# Mutating a nanobody against the UPF0102 protein ENX54_15575

The starting design was a nanobody, a single antibody domain, modelled against UPF0102 protein ENX54_15575 from an Anaerolineae bacterium. No experiment stands behind the structures or binding outcomes described here; all were computed.

Target, possibly one domain of the protein: MADARHGLGNRGEALAADYLEKHGYTIRERNYRVPNLGEIDIVAEEAGCLVYVEVRTRRGRAYGTPEDSITVAKKLRLVQLAMSYRQEHADLPLPGDERIDVVAVELTPAGRVFRIEIIKNAIGV

Starting nanobody: QVQLQESGGGLVQAGGSLRLSCAASGSVSSIDSMGWYRQAPGKQREFVAISIGGLSAYAGSVKGRFTISRDNAKNTVYLQMNSLEPEDTAVYYCNVHVSHKPYWGQGTQVTVSA

This is the structural model for those sequences.
């Protein structure tokens, strides 16, 4: 049973979405999925840019940047997913510029929010 | 702090080949990724190919025809473009990420005539 792990990730994504909206992002879609490739946690717009967001949630104190722990394979998959999103929505007026951001969500052991950080351009696009 | 020098664009007949290169210099001690994008007139910039840590991905429209490669000793990325079609006509941009900062080249024109 993986309910606790799904619950942490789902809560982390909800916290990230709220935080992004408070910081000038407009959420377009959550959990964009492509079969046999994966998913983008959040697709948003900010300052005229189409932003694909990877949410990284941790419990407990940590150092370092969340993008440093993202595997090469995951980074490549995110680029492929971003390309798929733009192709699937080619008939809509999307922003011309795009990027991939990471949102780090850090919770205390008790489950309270300790820190949320937006790391812009965390992965190459 | 990082300078990109692109080369290799030009005019070619359909079915022909071109090789683009992009050399990164300056503060390039840790390159995260190197890639190629293109923008045709009146269209949005689109992904072409990327190289991350020895793995590569391609846009579906160029897969099998284009090959990305890197020379890590020279901090240079290449795009070998074969079987070119008029639809490949675009300005091609090098994109390099160093320590999570994006850098873009000036762009090089590729024109494929029928």
């Amino acid at each position: 049973m993986a309910d606790a792990r799904h619950g942490l990730g789902n809560r982390g994504e909800a916290l990230a979405a709220d935080y992004l909206e408070k910081h000038g992002y407009t959420i377009r879609e959550r959990n964009y999925r492509v079969p046999n490739l994966g998913e983008i946690d959040i697709v948003a717009e900010e300052a005229g840019c189409l932003v694909y967001v990877e949410v990284r949630t941790r419990r407990g104190r940590a150092y370092g940047t969340p993008e440093d722990s993202i595997t090469v394979a995951k980074k490549l998959r995110l680029v492929q997913l971003a390309m798929s999103y733009r192709q699937e929505h080619a008939d809509l007026p999307l922003p011309g510029d795009e990027r991939i951001d990471v949102v780090a969500v850090e919770l205390t052991p008790a489950g309270r929010v300790f820190r949320i950080e937006i790391i812009k351009n965390a992965i190459g696009v | 702090q990082v300078q990109l020098q692109e080369s290799g664009g030009g005019l070619v007949q359909a079915g022909g080949s071109l090789r683009l290169s992009c050399a990164a210099s300056g503060s390039v001690s840790s390159i995260d990724s190197m890639g190629w994008y293109r923008q045709a007139p009146g269209k949005q910039r689109e992904f072409v190919a990327i190289s991350i840590g020895g793995l590569s991905a391609y846009a579906g429209s160029v897969k099998g025809r284009f090959t990305i490669s890197r020379d890590n000793a020279k901090n240079t990325v290449y795009l070998q473009m074969n079987s070119l079609e008029p639809e490949d006509t675009a300005v091609y941009y090098c994109n390099v990420h160093v320590s999570h900062k994006p850098y873009w080249g000036q762009g090089t024109q590729v024109t494929v005539s029928a």

Residues are numbered sequentially along each chain, without an antibody numbering scheme.

The nanobody's CDR2 loop lay against a helical face of the target, with Ile50, Ile52, Leu55 and Ala57 covering target residues Val72, Lys75, Leu76, Val79 and Gln80. In the framework, Phe47 met the target's Val79 and Met83, Tyr37 its Val125 and Gln44 its Gly96, while Arg45 formed a salt bridge with its Asp97. CDR3 followed the target's C-terminal stretch, where His97, His100 and Pro102 met Gly124, Ala122 and Asn121, respectively.

Every mutation was made in the nanobody, and each trial was compared with the working design, the best one so far.

## 1. A57L

A57L made the modelled interaction much weaker. Ala57 in CDR2 had rested against the target's Leu76 and Gln80, and with leucine no reliable binding arrangement emerged. The larger side chain may have been hard to accommodate as the loop then sat.

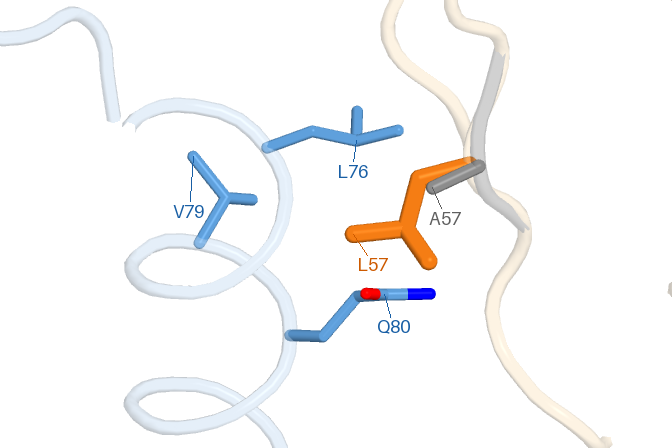
A57L overlaid on the earlier pose near target Leu76, Val79 and Gln80, with the old side chain gray, the new one orange and target residues blue. Each close-up shows one of several predicted models, with close polar atoms joined by dashes; a bond that most other predictions lack is treated as absent in the text.

## 2. L55Y

L55Y came out behind in the prediction. Leu55 had made a hydrophobic contact with the target's Leu76, whereas the tyrosine variant could not be placed with confidence. A rigid aromatic ring was perhaps too bulky for this part of CDR2.

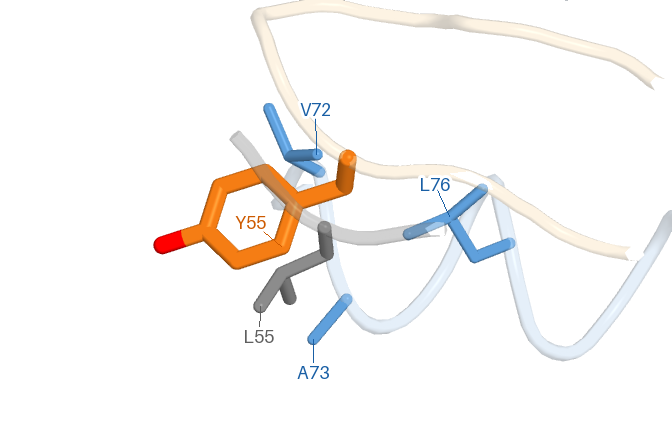
L55Y beside target Val72, Ala73 and Leu76.

## 3. G53W+A57T+Y58V+P102L

With G53W+A57T+Y58V+P102L, predicted affinity decreased sharply. Ala57 had touched the target's Leu76 and Gln80, and Pro102 its Asn121, while Gly53 and Tyr58 only grazed its Val72 and Met83. No dependable pose remained. Replacing glycine or proline can reshape a loop, but no single mutation could be blamed.

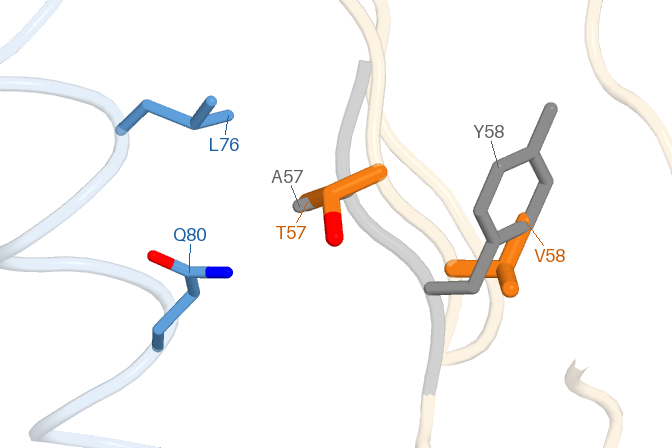
A57T and Y58V overlaid on the earlier pose, with target Leu76 and Gln80.

## 4. I50R

I50R was expected to hurt binding badly. Ile50 had leaned on the target's Val79, and the arginine variant found no convincing fit. Burying a charge among hydrophobic side chains is costly, which probably contributed. The starting sequence remained the working design.

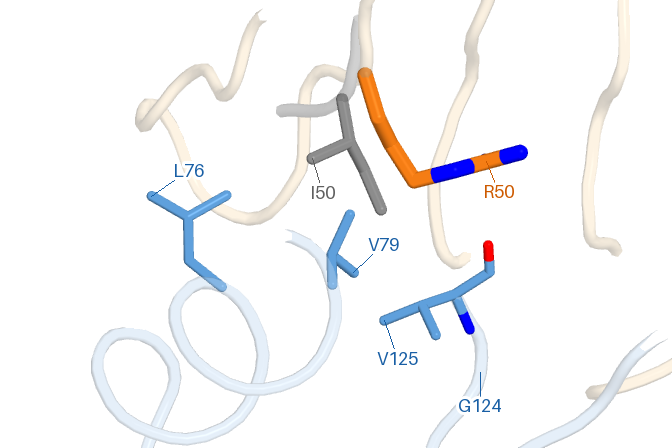
I50R near target Leu76, Val79, Gly124 and Val125.

## 5. S29F+L55S+H97N+H100R

The modelled interaction became stronger with S29F+L55S+H97N+H100R, and this became the working design. In CDR3, Asn97 kept the histidine's contact with target Gly124 and added a hydrogen bond to Asn121. His100 had touched the target's Glu67 and hydrogen-bonded to its Ala122 backbone. Arg100 instead lay along Ile119 and Ala122, with a backbone hydrogen bond to Asn121.

Ser55 only brushed the target's Val72 and Leu76, and position 29 in CDR1 had no steady contact before or after. Elsewhere, the nanobody's Gln44, Ile50 and Ala57 lost their packing against Gly96, Val79 and Leu76, respectively. New hydrogen bonding to Asn121 plausibly helped, though the gain belonged to the mutations as a group.

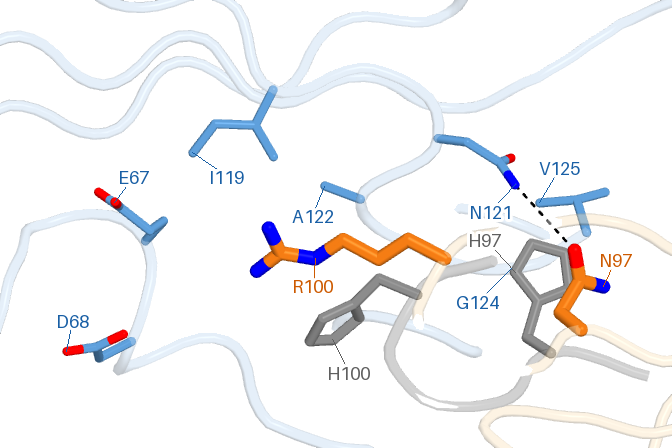
H100R and H97N with target residues including Glu67, Ile119, Asn121, Ala122 and Gly124.

## 6. S56T

Predicted affinity decreased with S56T. Threonine kept the hydroxyl of this CDR2 serine and added a methyl group, yet both residues merely skimmed the target's Leu76. The contacts did not explain the loss.

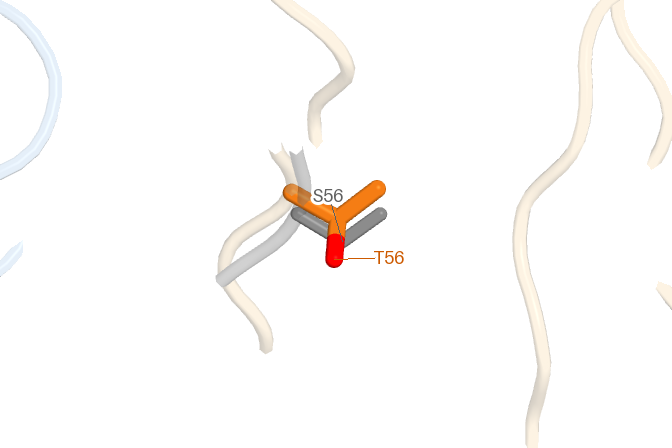
S56T, with no target residue close enough to be drawn.

## 7. S33G+I50S+S56D+N95D

S33G+I50S+S56D+N95D finished far behind in the prediction and gave no trustworthy pose. Ile50 had by now settled against the target's Val125. Ser33 and Asn95 had lightly touched that same terminal region, and Ser56 the target's Leu76. Losing isoleucine's hydrophobic bulk was one possible cause, and adding negative charges was another.

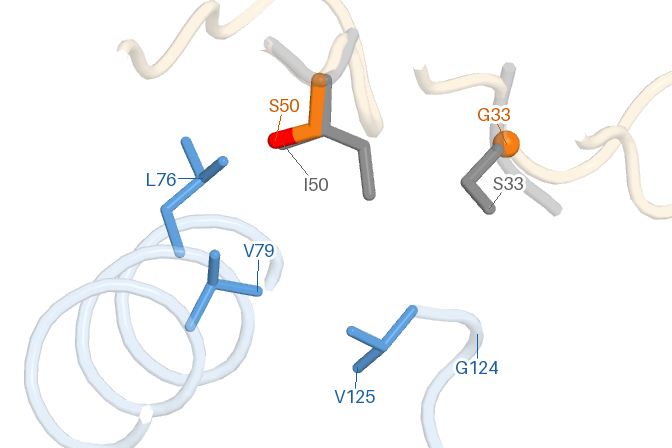
I50S and S33G overlaid on the earlier pose, near target Leu76, Val79, Gly124 and Val125.

## 8. I50L+S56T+A59E+K101R

I50L+S56T+A59E+K101R greatly weakened the modelled interaction, leaving the nanobody's placement uncertain. Only Ile50 had made a firm contact, with target Val125; Ser56, Ala59 and Lys101 had grazed the target's Leu76, Met83 and Asn121. Most of these swaps were conservative, but S56T had already scored poorly alone, and the others were not separated.

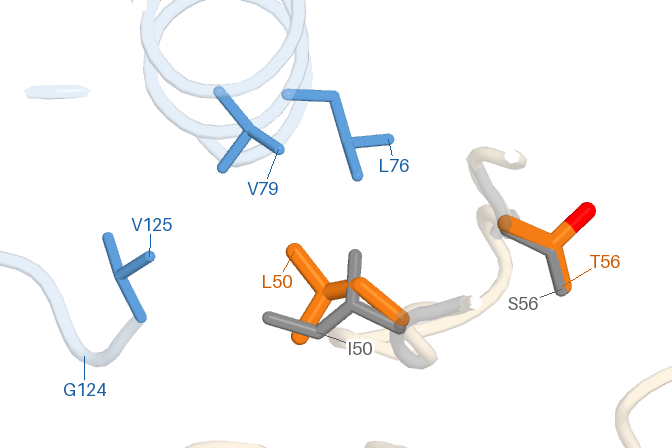
I50L and S56T overlaid on the earlier pose, near target Leu76, Val79, Gly124 and Val125.

## 9. I52W

I52W caused a large decrease in predicted affinity. Ile52 had nestled among the target's Val72, Lys75 and Leu76, and with tryptophan no credible complex emerged. The broad indole ring probably overfilled a space that suited a compact, branched side chain.

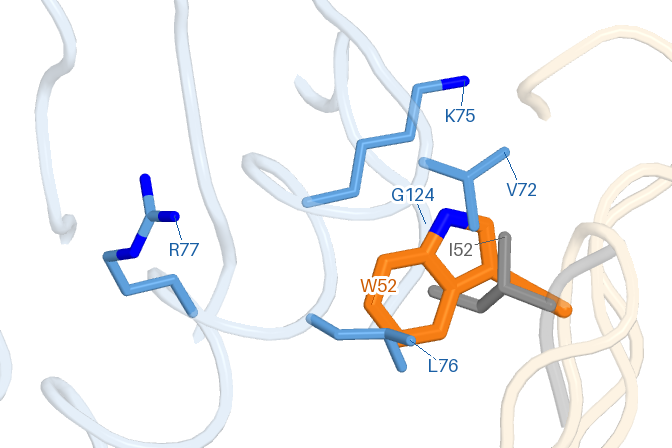
I52W overlaid on the earlier pose, with target residues including Val72, Lys75 and Leu76.

## 10. S55G

S55G came out ahead in the prediction and was carried into the working design. Like serine, glycine only brushed the target's Val72 and Leu76, so new contacts did not account for the gain. Glycine permits backbone angles that other residues resist, and it may have let CDR2 turn with less strain.

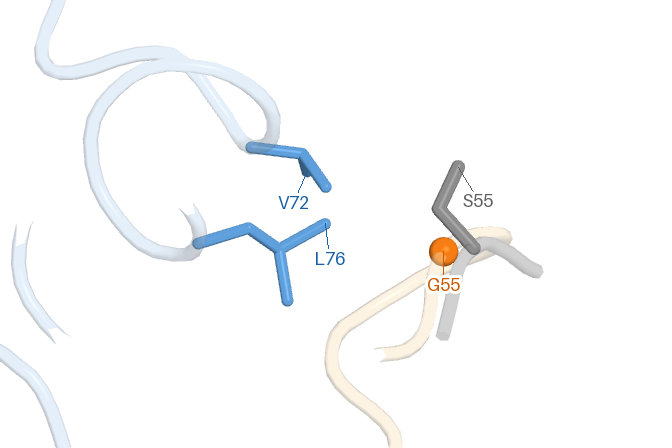
S55G beside target Val72 and Leu76.

## 11. S33G+I52V+Y58G+A59E

S33G+I52V+Y58G+A59E was expected to hurt binding severely, and the model found no reliable placement. Ser33 had been hydrogen-bonding to the target's Gly124 backbone, which needed its hydroxyl, and valine shortened the side chain wedged among Val72, Lys75 and Leu76. Tyr58 and Ala59 had only skimmed target Met83. Any of these changes could have contributed.

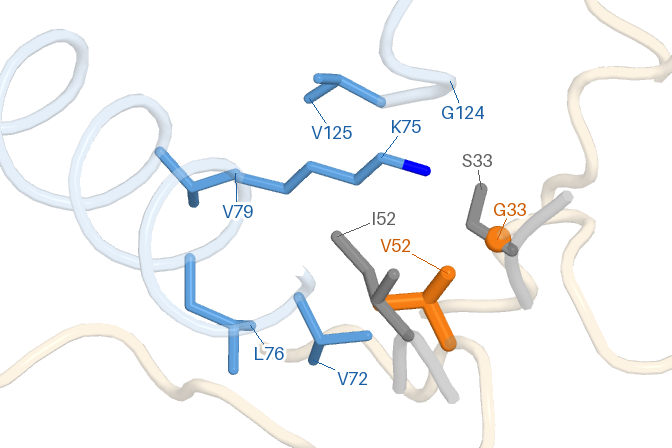
I52V and S33G overlaid on the earlier pose, with target residues including Val72, Lys75, Leu76 and Gly124.

## 12. A57L

In this background, A57L left predicted affinity about unchanged and was not kept. Alanine had only lightly touched the target's Leu76 and Val79, while leucine reached Val79, Gln80 and Met83. The nanobody's Asn97 also gained contact with Val125. The intervening mutations had apparently made leucine tolerable since trial 1, but the extra contact brought no clear benefit.

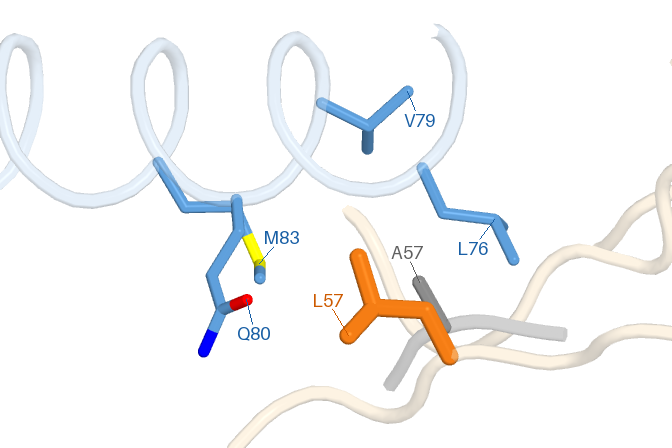
A57L beside target Leu76, Val79, Gln80 and Met83.

## 13. P102W

The modelled interaction grew far weaker with P102W. Pro102 had only grazed the target's Asn121, yet the tryptophan variant had no dependable pose. Proline may have been holding CDR3 in shape, or the large ring may have crowded the target's C-terminal stretch.

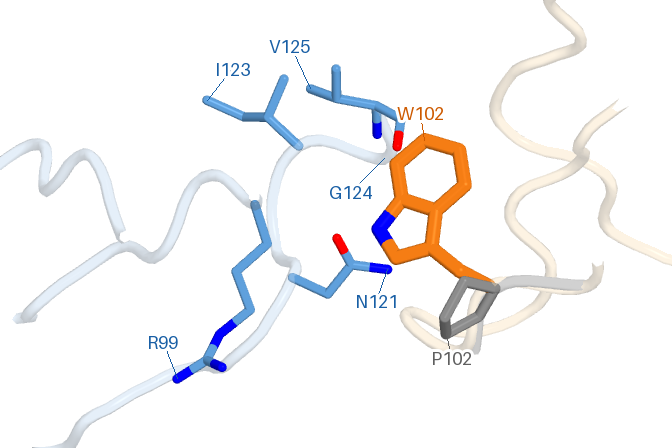
P102W overlaid on the earlier pose, with target residues including Asn121, Gly124 and Val125.

## 14. G55K

G55K fell behind in the prediction, although lysine lay firmly against the target's Val72 and Leu76 where glycine had hardly touched them. Lost backbone freedom, or a charge beside a hydrophobic surface, may have outweighed the added contact.

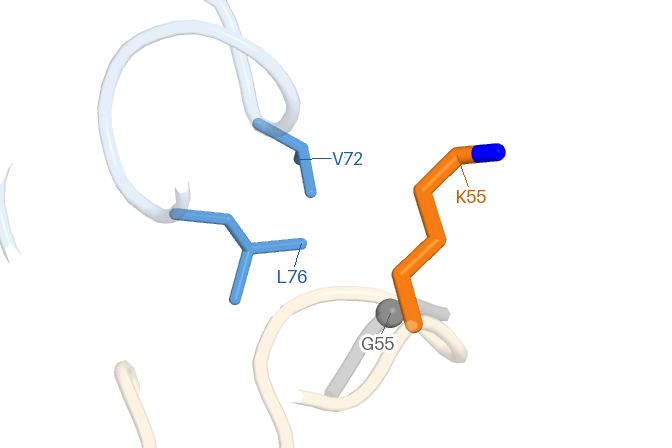
G55K beside target Val72 and Leu76.

## 15. S56T

S56T made no clear difference to the modelled interaction this time, and serine stayed. Both residues again skimmed the target's Leu76. The neighbouring Gly55, the only sequence difference from trial 6, perhaps helped the loop absorb a branched side chain.

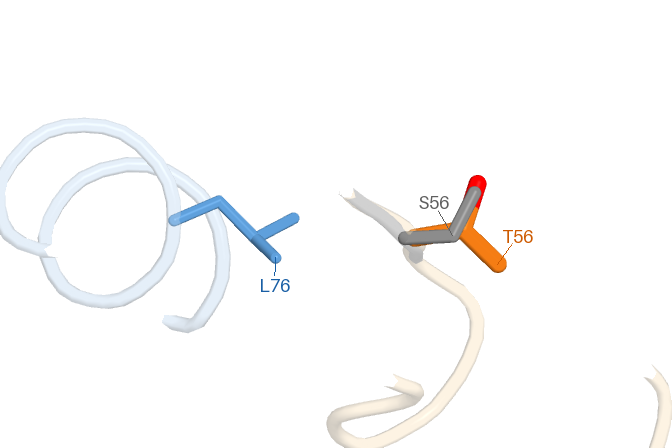
S56T near target Leu76.

## 16. I52M+S56N+N97M+R100T

Predicted affinity dropped steeply with I52M+S56N+N97M+R100T, and no convincing arrangement was found. Methionine could not reproduce Asn97's polar interaction with target Asn121, and threonine lacked Arg100's reach along Ile119, Asn121 and Ala122. Ile52's fit against the helix was altered too, as was the marginal Ser56, so the cause remained unresolved.

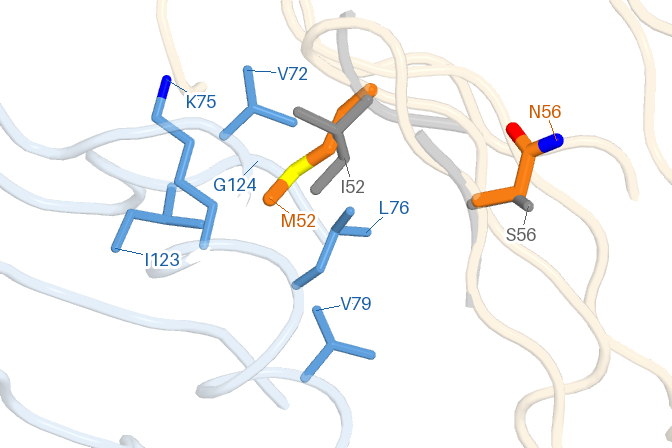
I52M and S56N overlaid on the earlier pose, with target residues including Val72, Lys75, Leu76 and Val79.

## 17. I31D+G55L+S99N+K101R

I31D+G55L+S99N+K101R came out well behind in the prediction. Leu55 pressed on the target's Val72 and Leu76, and Asp31 newly brushed its Val72 and Lys75. Position 99 still made no steady contact, and position 101 still only grazed target Asn121. Meanwhile, the nanobody's Asn97 lost its hydrogen bond to Asn121. That loss and the renewed bulk at position 55 were both plausible causes.

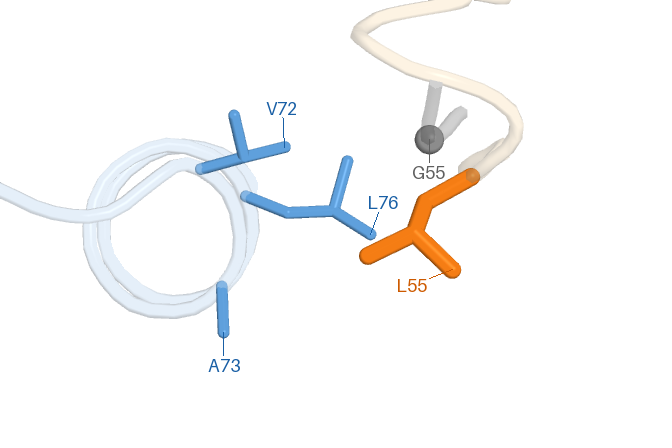
G55L beside target Val72, Ala73 and Leu76.

## 18. V28I

V28I was expected neither to help nor to hurt, and it was not adopted. Neither valine nor isoleucine at this CDR1 position made steady contact with the target, consistent with the lack of effect.

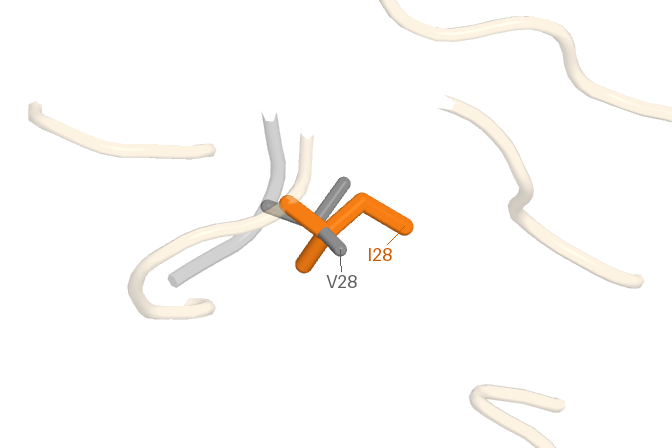
V28I, with no target residue near enough to be drawn.

## The final design and what this target wants

The best design came from trial 10 and carried S29F+L55G+H97N+H100R. It was far ahead of the start in the prediction, with a moderately confident interface.

Final nanobody: QVQLQESGGGLVQAGGSLRLSCAASGSVFSIDSMGWYRQAPGKQREFVAISIGGGSAYAGSVKGRFTISRDNAKNTVYLQMNSLEPEDTAVYYCNVNVSRKPYWGQGTQVTVSA

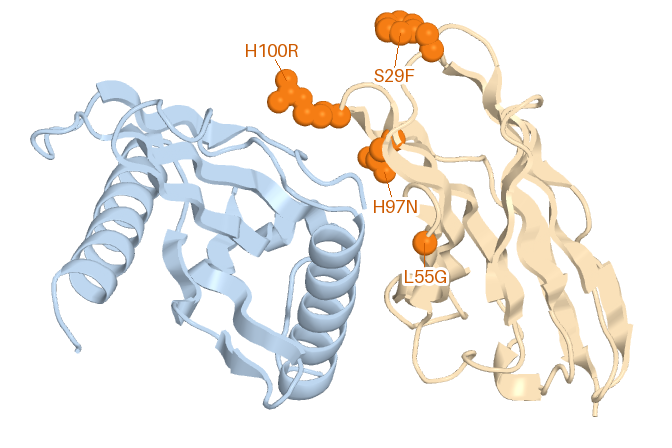
The whole final complex, with the target pale blue, the nanobody pale orange and side chains that differ from the start as orange spheres.

On the target's helical face, the predictions favored compact hydrophobic side chains: the nanobody's Ile52 against Val72, Lys75 and Leu76, and its Ile50 between Val79 and the terminal Val125. Glycine did best at position 55, despite making little contact.

Along the target's C-terminal stretch, the favored design offered hydrogen-bonding partners. Its Ser33 bonded to the Gly124 backbone and its Asn97 to Asn121, while the long Arg100 lay across Ile119, Asn121 and Ala122 with a backbone hydrogen bond to Asn121. These positions were only ever changed in groups, so their individual value remained uncertain.

The framework completed the interface and was never varied. Aromatic Phe47 covered the target's Val79 and Met83, Tyr37 met its Val125, Gln44 bonded to its Leu94 backbone, and positively charged Arg45 paired with its Asp97.

The predictions argued against arginine at nanobody position 50, tryptophan at 52 or 102, and large side chains at 55. Filling space at 57 was at best neutral: on this surface, more contact did not by itself mean stronger predicted binding.